# Antibody Fv variants against a rubrerythrin-domain protein

One arginine on a target helix draws in both chains of the starting antibody: it forms a salt bridge with each, lies against a tryptophan and hydrogen-bonds to the antibody backbone. The target is a rubrerythrin diiron-binding domain-containing protein from a Chloroflexota bacterium.

Target sequence: MTVQTSHHYRSSGGIQSPIDDQLYDLLQALTSKCEAIEAYAKYEEDADGDAKQLFQELARDDTRHAERLLEQLRNRLNR

Starting Fv: VH: QVQLVQSGAEVKKPGASVKVSCKAFGYGFTSASIHWVRQAPGQGLEWVGWIAPLTGGTNYAQKFQGRVTMTRDTSISTAYMELSRLRSDDTAVYYCAREDPPLSAFDIWGQGTMVTVSS VL: DIQMTQSPSSVSASVGDRVTIACRASESIDDKLNWYQQRPGKAPQLLIYAASNLASGVPSRFSGSGSGTDFTLTINSLQPEDFATYYCQQNDGPTDTFGGGTKLEIK

Computed backbone of the complex, before any changes:
């Protein structure tokens, strides 16, 4: 499933966002990384040789990013 | 107290399988990947593979591809490594280690699980 | 796979000495090189990450340097607790590789 960069409307139709901008940004970044990881797993299956290794590497790097983003979210939510 | 606690020593015959567990304490289990590293008696460290508890994604060293399976159960913060078709040269201490994502290094190690494969 | 070559395989030294251990990668790994200490009968412990950064709680007598393919671990003013085996580890790419280890023994 391909998802475009998410659209964030901080105030839309006069409705204020129920979460602050920093929390929203962390949620969006984490979601984006998780989607990329799933995509790279799929691209890896299609690829061979150097490209396959590159997709494996990209997935590993984004996994580390997602782990860091998740920890930031936990800290913010749990205080 | 951040720590990884592994299951106890195992004695196996050639051809059998072993499954070692690694339970995480004191941190968000899904916020860091778990690596498995083994050490044969008197030998150096050998990387076996990696699992991300967040996604279940894995990657294994080529020499173990087809014989190792890494899994996790996030409800009990536990990672597993299963090694099949055991041979005598699989005799080793098997460690799990946490990769701290900012450091990209193994900052917390389990105590090790001795697996002995003998006829 | 990236091959990691450690030298020497063993070294004898006295308390107070300065010791240097080398690690060479078969291809450039930038600064993606970690060092671990393993005392007999114990699990390894992280010393250095990203070639030159001390892990938390590691004494300042330890230092790491290098980038690309050639890396060194230096121990200044060797202490009794430093007699152990030291391993380098690369984490560039989808797999990791350890060096063969350097055993540091008391002279």
């Amino acid at each position: 499933m391909t998802v475009q960069t998410s659209h964030h409307y901080r105030s839309s139709g006069g409705i204020q966002s129920p979460i602050d901008d920093q929390l929203y940004d962390l949620l969006q970044a984490l979601t984006s990384k998780c989607e990329a990881i799933e995509a790279y797993a799929k691209y890896e299956e299609d690829a061979d040789g150097d490209a396959k290794q590159l997709f494996q590497e990209l997935a590993r790097d984004d996994t580390r990013h997602a782990e860091r983003l998740l920890e930031q979210l936990r800290n913010r939510l749990n205080r | 107290q951040v720590q990884l606690v592994q299951s106890g020593a195992e004695v196996k015959k050639p051809g059998a399988s072993v499954k070692v567990s690694c339970k995480a304490f004191g941190y968000g289990f899904t916020s860091a990947s778990i690596h498995w590293v083994r050490q044969a008696p008197g030998q150096g460290l050998e990387w076996v593979g990696w699992i991300a508890p967040l996604t279940g994604g894995t990657n294994y060293a080529q020499k173990f591809q087809g014989r190792v399976t890494m899994t996790r159960d996030t409800s009990i913060s536990t990672a597993y490594m299963e090694l099949s078709r055991l041979r005598s040269d699989d005799t080793a201490v098997y460690y799990c280690a946490r990769e701290d994502p900012p450091l990209s290094a193994f900052d917390i190690w389990g105590q090790g699980t001795m697996v002995t494969v003998s006829s | 796979d990236i091959q990691m070559t450690q030298s020497p395989s063993s070294v004898s030294a006295s308390v107070g000495d300065r010791v240097t251990i080398a690690c060479r990668a078969s291809e450039s790994i930038d600064d993606k090189l970690n060092w671990y200490q393993q005392r007999p009968g114990k699990a390894p412990q992280l010393l250095i990450y990203a070639a030159s950064n001390l892990a938390s709680g590691v004494p300042s007598r330890f230092s790491g340097s290098g980038s690309g393919t050639d890396f060194t671990l230096t121990i200044n003013s060797l202490q009794p607790e430093d007699f152990a085996t030291y391993y380098c580890q690369q984490n560039d790419g989808p797999t990791d590789t350890f060096g063969g280890g350097t055993k540091l023994e008391i002279k």

Residues are numbered sequentially along each chain, not by an antibody scheme, and that arginine is target R60. All structures and outcomes here come from computer predictions, not from measurements.

## 1. Light-chain D96Q

The starting design is the current lead. Its light-chain D96, in CDR-L3, forms a salt bridge with target R60. With glutamine there, the candidate is a poorer predicted binder, and the lead stands.

The variant cannot be placed reliably on the target, so its contacts are unknown. Glutamine is neutral, and losing the charge pair with R60 is the likely cost.

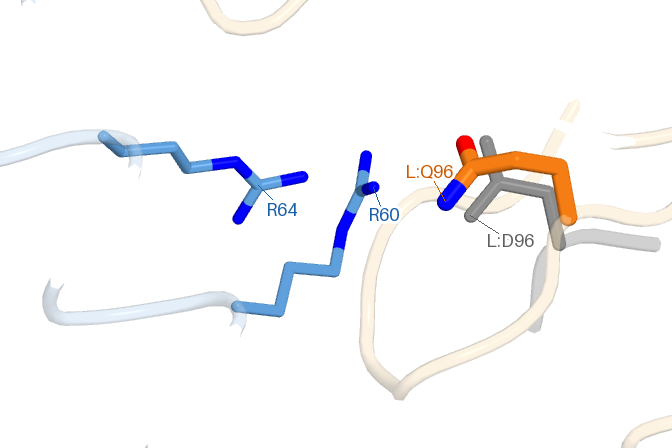
Light-chain D96Q beside target R60 and R64, with the old side chain in gray, the new one in orange and target residues in blue. The close-ups each come from a single predicted structure, whose polar contacts are dashed; some don't hold up in repeat predictions, and the text doesn't count them.

## 2. Heavy-chain A32Y/N59D

Heavy-chain A32 in CDR-H1 only grazes target E67, as heavy-chain N59 in CDR-H2 does target Q56. Predicted binding is far weaker with the two substitutions, and neither is kept.

No dependable pose emerges. Tyrosine may be too bulky for an alanine's space, or the added negative charge may be unwelcome, but the two effects cannot be separated.

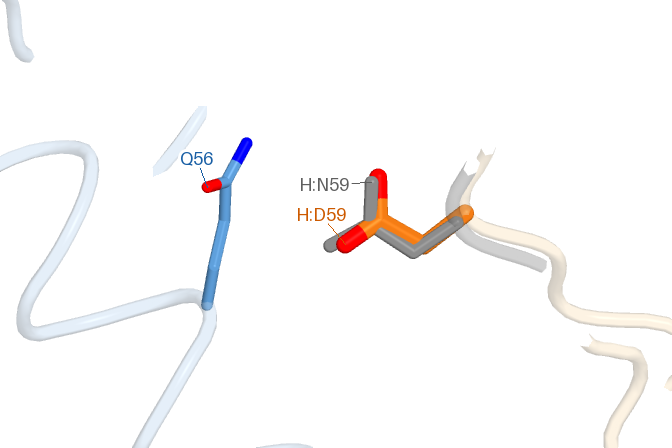
Heavy-chain N59D near target Q56, with the variant laid onto the earlier design's pose.

## 3. Heavy-chain S31K

In CDR-H1, heavy-chain S31 hydrogen-bonds to target E71 and R74. The lysine candidate is expected to be a weaker binder, so the starting design remains the current lead.

The modelled complex is too uncertain to show new contacts. Lysine could in principle pair with E71, but its length and a positive charge near R74 may suit this spot poorly.

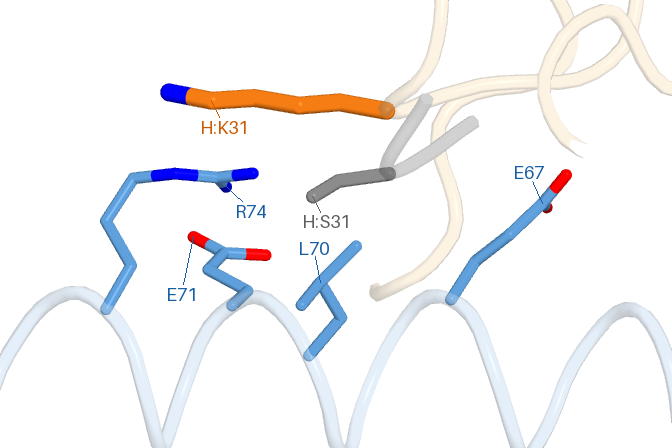
Heavy-chain S31K with target E67, L70, E71 and R74.

## 4. Heavy-chain S31T/S104E

This candidate changes heavy-chain S31, the partner of target E71 and R74, along with heavy-chain S104 in CDR-H3, which just brushes target R64. It is a far better predicted binder and becomes the current lead.

Heavy-chain T31 rests against target L70 and E71, while heavy-chain E104 lies along R64 and forms a salt bridge with it. The hydrogen bonds from position 31 are gone, as is one from heavy-chain T30 to target R74. The added methyl group and charge pair plausibly outweigh these losses, though neither substitution can be credited alone.

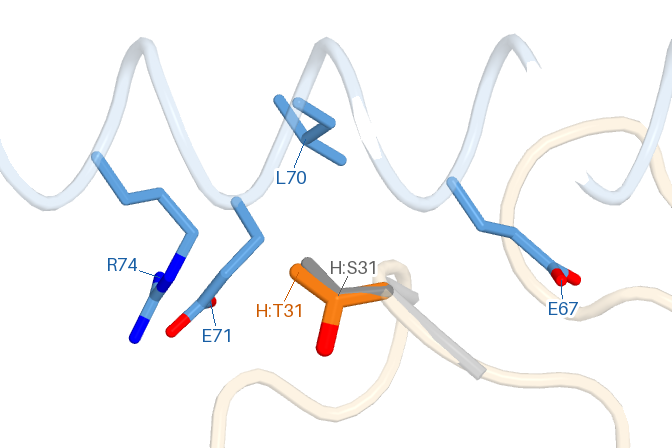
Heavy-chain S31T with target E67, L70, E71 and R74.

## 5. Heavy-chain T30L

In the current lead, heavy-chain T30 of CDR-H1 makes only glancing contact with target E67 and L70. Predicted binding is stronger with leucine, which is carried forward.

The new side chain packs against target L70. With threonine's hydrogen bond already lost, a larger nonpolar residue probably gives up little and buries more hydrophobic surface.

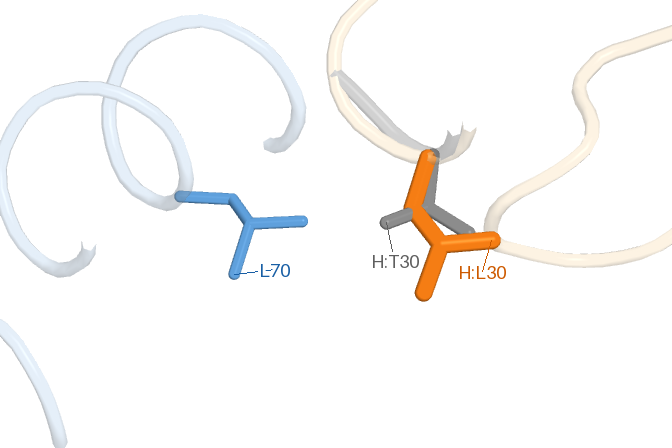
Heavy-chain T30L beside target L70.

## 6. Heavy-chain P102Y

Heavy-chain P102, in CDR-H3, rests on target R68. Tyrosine leaves predicted binding about the same, and the current lead keeps proline.

The tyrosine holds the R68 contact and adds a hydrogen bond to target Q72. That bond may do little more than replace one to water.

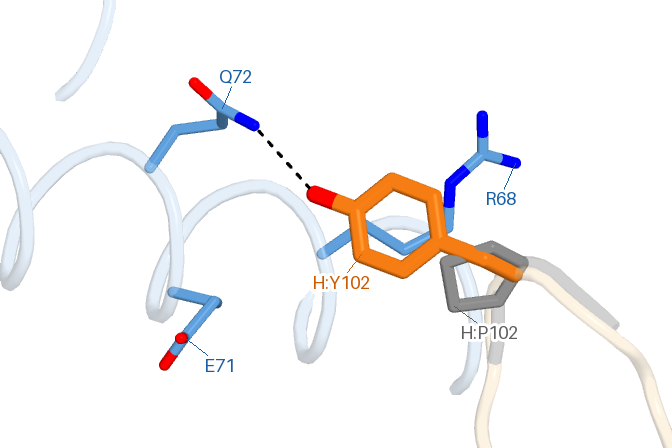
Heavy-chain P102Y with target R68, E71 and Q72.

## 7. Heavy-chain G28Q/light-chain P94M

Heavy-chain G28 in CDR-H1 scarcely reaches target R74, while light-chain P94 in CDR-L3 sits against target Q56 and E57. The double substitution gives a poorer predicted binder and is set aside.

The glutamine now packs against R74, but the methionine retains only Q56. Losing proline's E57 contact or its restraint on the loop could be responsible, as could losing glycine's backbone freedom.

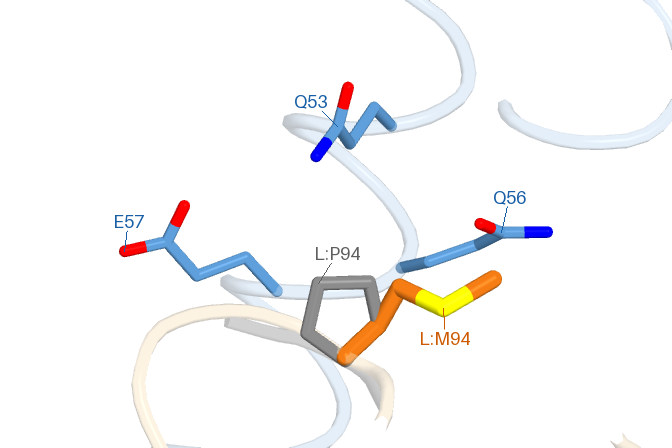
Light-chain P94M with target Q53, Q56 and E57.

## 8. Heavy-chain P101D

Heavy-chain P101 of CDR-H3 nestles among target R64, E67 and R68. With aspartate, the candidate is expected to be a much weaker binder, and proline stays.

Aspartate touches the same residues but brings its negative charge close to E67. That repulsion, perhaps with a looser loop, seems to outweigh any attraction to the arginines. A like-charge approach between light-chain D92 and target E57 disappears without rescuing the candidate.

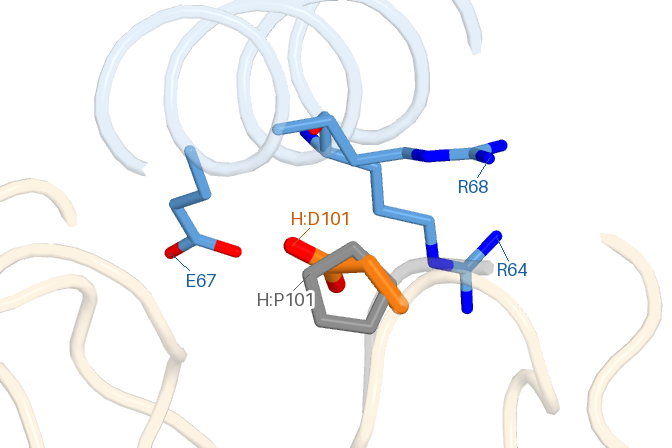
Heavy-chain P101D among target R64, E67 and R68.

## 9. Heavy-chain E99T

From CDR-H3, heavy-chain E99 forms salt bridges with target R60 and R64. Predicted binding is weaker with threonine, so the current lead is unchanged.

Threonine makes no consistent contact with the target. Elsewhere, heavy-chain W50 gains packing against target T63 and light-chain P94 gains a backbone hydrogen bond to R60, but these apparently cannot replace a carboxylate shared between two arginines.

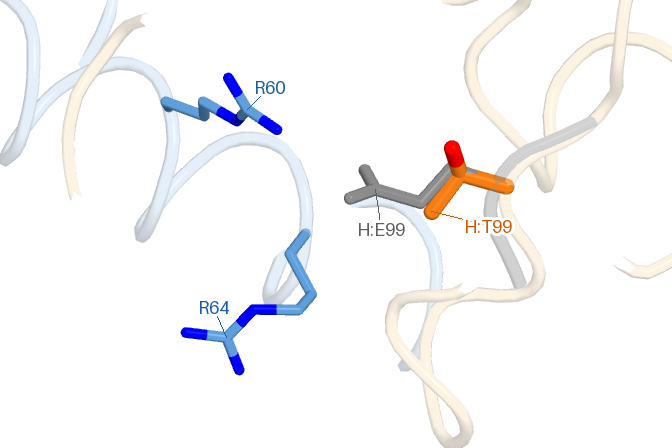
Heavy-chain E99T with target R60 and R64.

## 10. Heavy-chain G57Y

Heavy-chain G57, in CDR-H2, has no lasting contact with the target. The tyrosine candidate is a better predicted binder and takes over as the current lead.

Tyrosine lies across target I37, A41, E44 and A59 and hydrogen-bonds to E44. Nearby, heavy-chain W50 picks up target T63, and heavy-chain L54 picks up target C34. The gain likely comes from covering a mostly nonpolar patch that glycine leaves open.

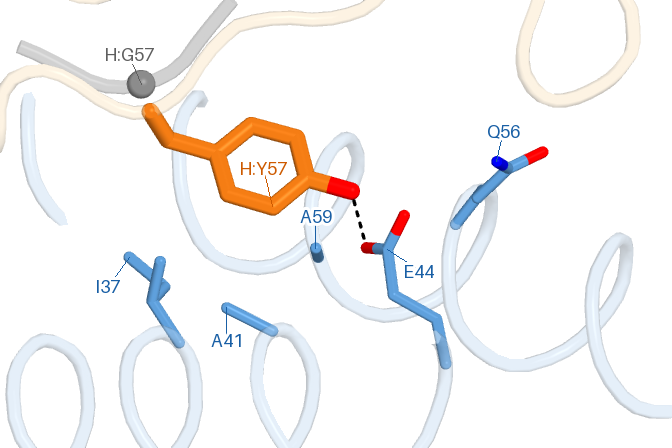
Heavy-chain G57Y with target I37, A41, E44, Q56 and A59.

## 11. Heavy-chain T55V

Also in CDR-H2, heavy-chain T55 leans on target I37. Valine gives a comparable predicted binder and is not carried forward.

It touches target C34 as well as I37. Valine and threonine have nearly the same shape, which suggests that the hydroxyl matters little here.

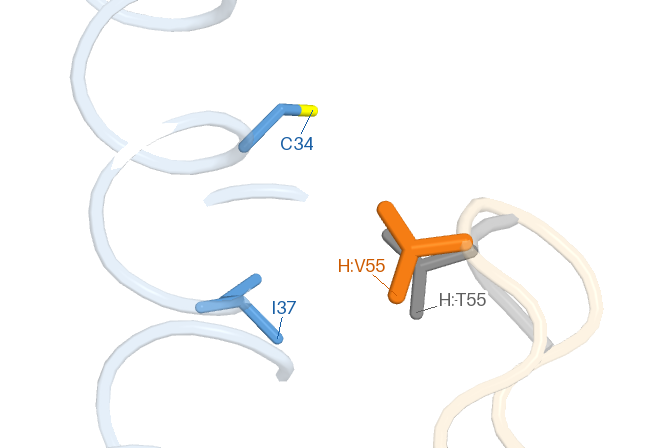
Heavy-chain T55V beside target C34 and I37.

## 12. Heavy-chain L30T/Y57H

Heavy-chain L30 contacts target L70, and heavy-chain Y57 covers target I37, A41, E44 and A59, with a hydrogen bond to E44. Predicted binding is far weaker when both are replaced, and the current lead holds.

Threonine again only skims target E67 and L70. Histidine keeps the hydrogen bond and the nonpolar partners but no longer packs against E44. Candidate 5 suggests that losing leucine explains some of the drop; this pair alone does not establish histidine's share.

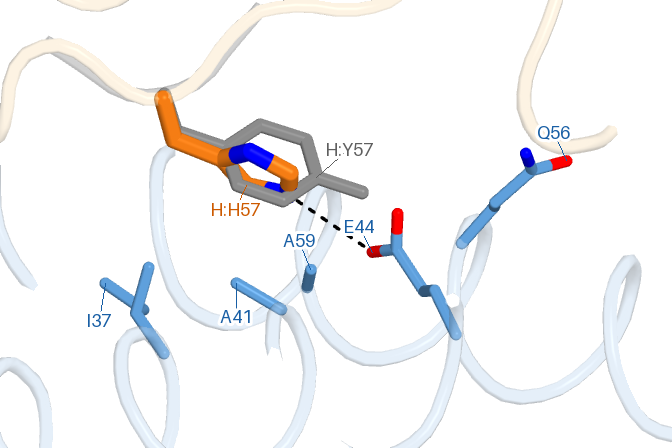
Heavy-chain Y57H, from the double substitution, with target I37, A41, E44, Q56 and A59.

## 13. Heavy-chain Y57L

Here leucine replaces heavy-chain Y57, the ring spanning target I37, A41, E44 and A59. The result is a poorer predicted binder, and tyrosine is retained.

Leucine makes only faint contact with target I37, A41, A59 and T63, and its side chain cannot hydrogen-bond to E44. Heavy-chain L54 also loses target C34. Being hydrophobic appears insufficient without tyrosine's flat surface, reach or polar tip.

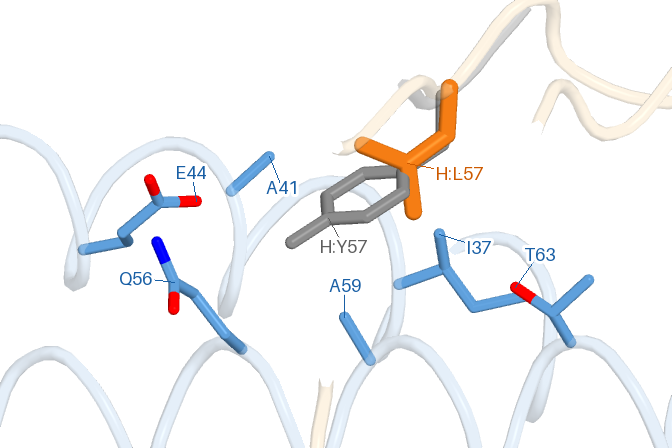
Heavy-chain Y57L with target I37, A41, E44, A59 and T63.

## 14. Heavy-chain P102N

Heavy-chain P102 still lies against target R68 in the current lead. With asparagine, predicted binding is essentially unchanged, and proline remains.

Asparagine preserves the packing and adds a hydrogen bond to R68. As with tyrosine at this position, an extra polar contact brings no clear benefit, possibly because water competes for it.

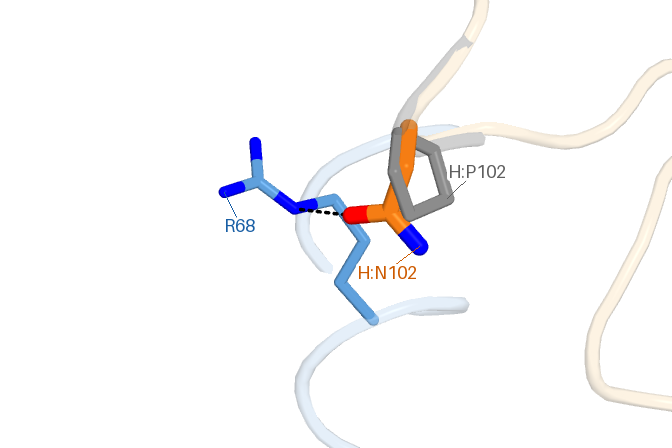
Heavy-chain P102N beside target R68.

## 15. Heavy-chain Y57H

Histidine now replaces heavy-chain Y57, over target I37, A41, E44 and A59, with heavy-chain L30 left in place. This candidate is expected to be a weaker binder than the current lead and is not adopted.

Again the hydrogen bond to E44 survives while the packing against it is lost, so the larger ring's coverage probably matters. The decline is smaller than in candidate 12, consistent with both substitutions contributing there.

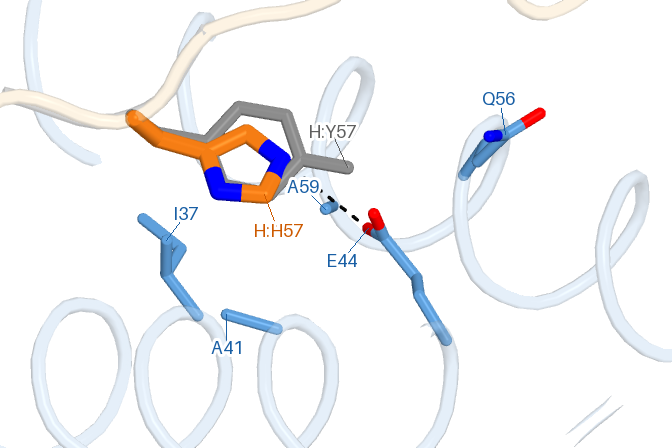
Heavy-chain Y57H alone, with target I37, A41, E44, Q56 and A59.

## The final design and what the target favors

The best design overall is candidate 10, which carries heavy-chain T30L/S31T/G57Y/S104E. It is a far better predicted binder than the start, and its interface is modelled with confidence.

Final Fv: VH: QVQLVQSGAEVKKPGASVKVSCKAFGYGFLTASIHWVRQAPGQGLEWVGWIAPLTGYTNYAQKFQGRVTMTRDTSISTAYMELSRLRSDDTAVYYCAREDPPLEAFDIWGQGTMVTVSS VL: DIQMTQSPSSVSASVGDRVTIACRASESIDDKLNWYQQRPGKAPQLLIYAASNLASGVPSRFSGSGSGTDFTLTINSLQPEDFATYYCQQNDGPTDTFGGGTKLEIK

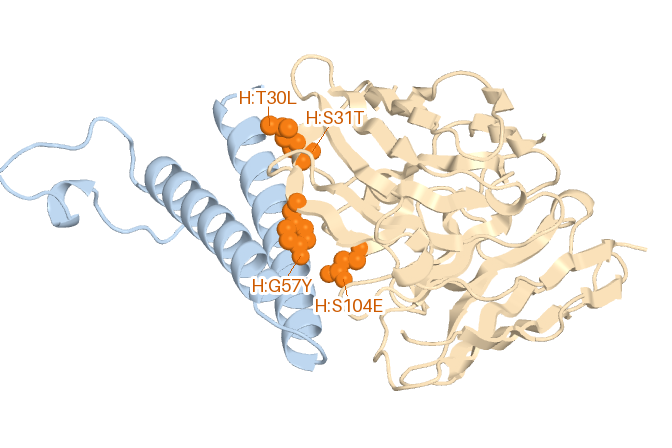
The whole final complex, with the target in pale blue, the binder in pale orange and side chains that differ from the start as orange spheres.

The predictions favor acidic side chains facing target R60 and R64. Light-chain D96 pairs with R60, heavy-chain E104 with R64, and heavy-chain E99 with both. Heavy-chain W50 and the backbone of light-chain G93 also meet R60, and heavy-chain S33 hydrogen-bonds to target E67, though no candidate tests these three.

Around this charged center, the predictions favor close packing: leucine at heavy-chain 30 against target L70, and tyrosine at heavy-chain 57 across target I37, A41, E44 and A59. A compact threonine fits at heavy-chain 31, although it is assessed only together with heavy-chain E104. Proline suits heavy-chain 101, while heavy-chain 55 and 102 tolerate the alternatives tried.

They disfavor removing the charge at light-chain 96 or heavy-chain 99, placing an acid at heavy-chain 101 beside target E67, putting lysine at heavy-chain 31, and shrinking heavy-chain Y57. Heavy-chain A32Y/N59D and heavy-chain G28Q/light-chain P94M are disfavored as pairs. Across these candidates, stronger predicted binding goes with matched charges and well-covered nonpolar surface more than with added hydrogen bonds.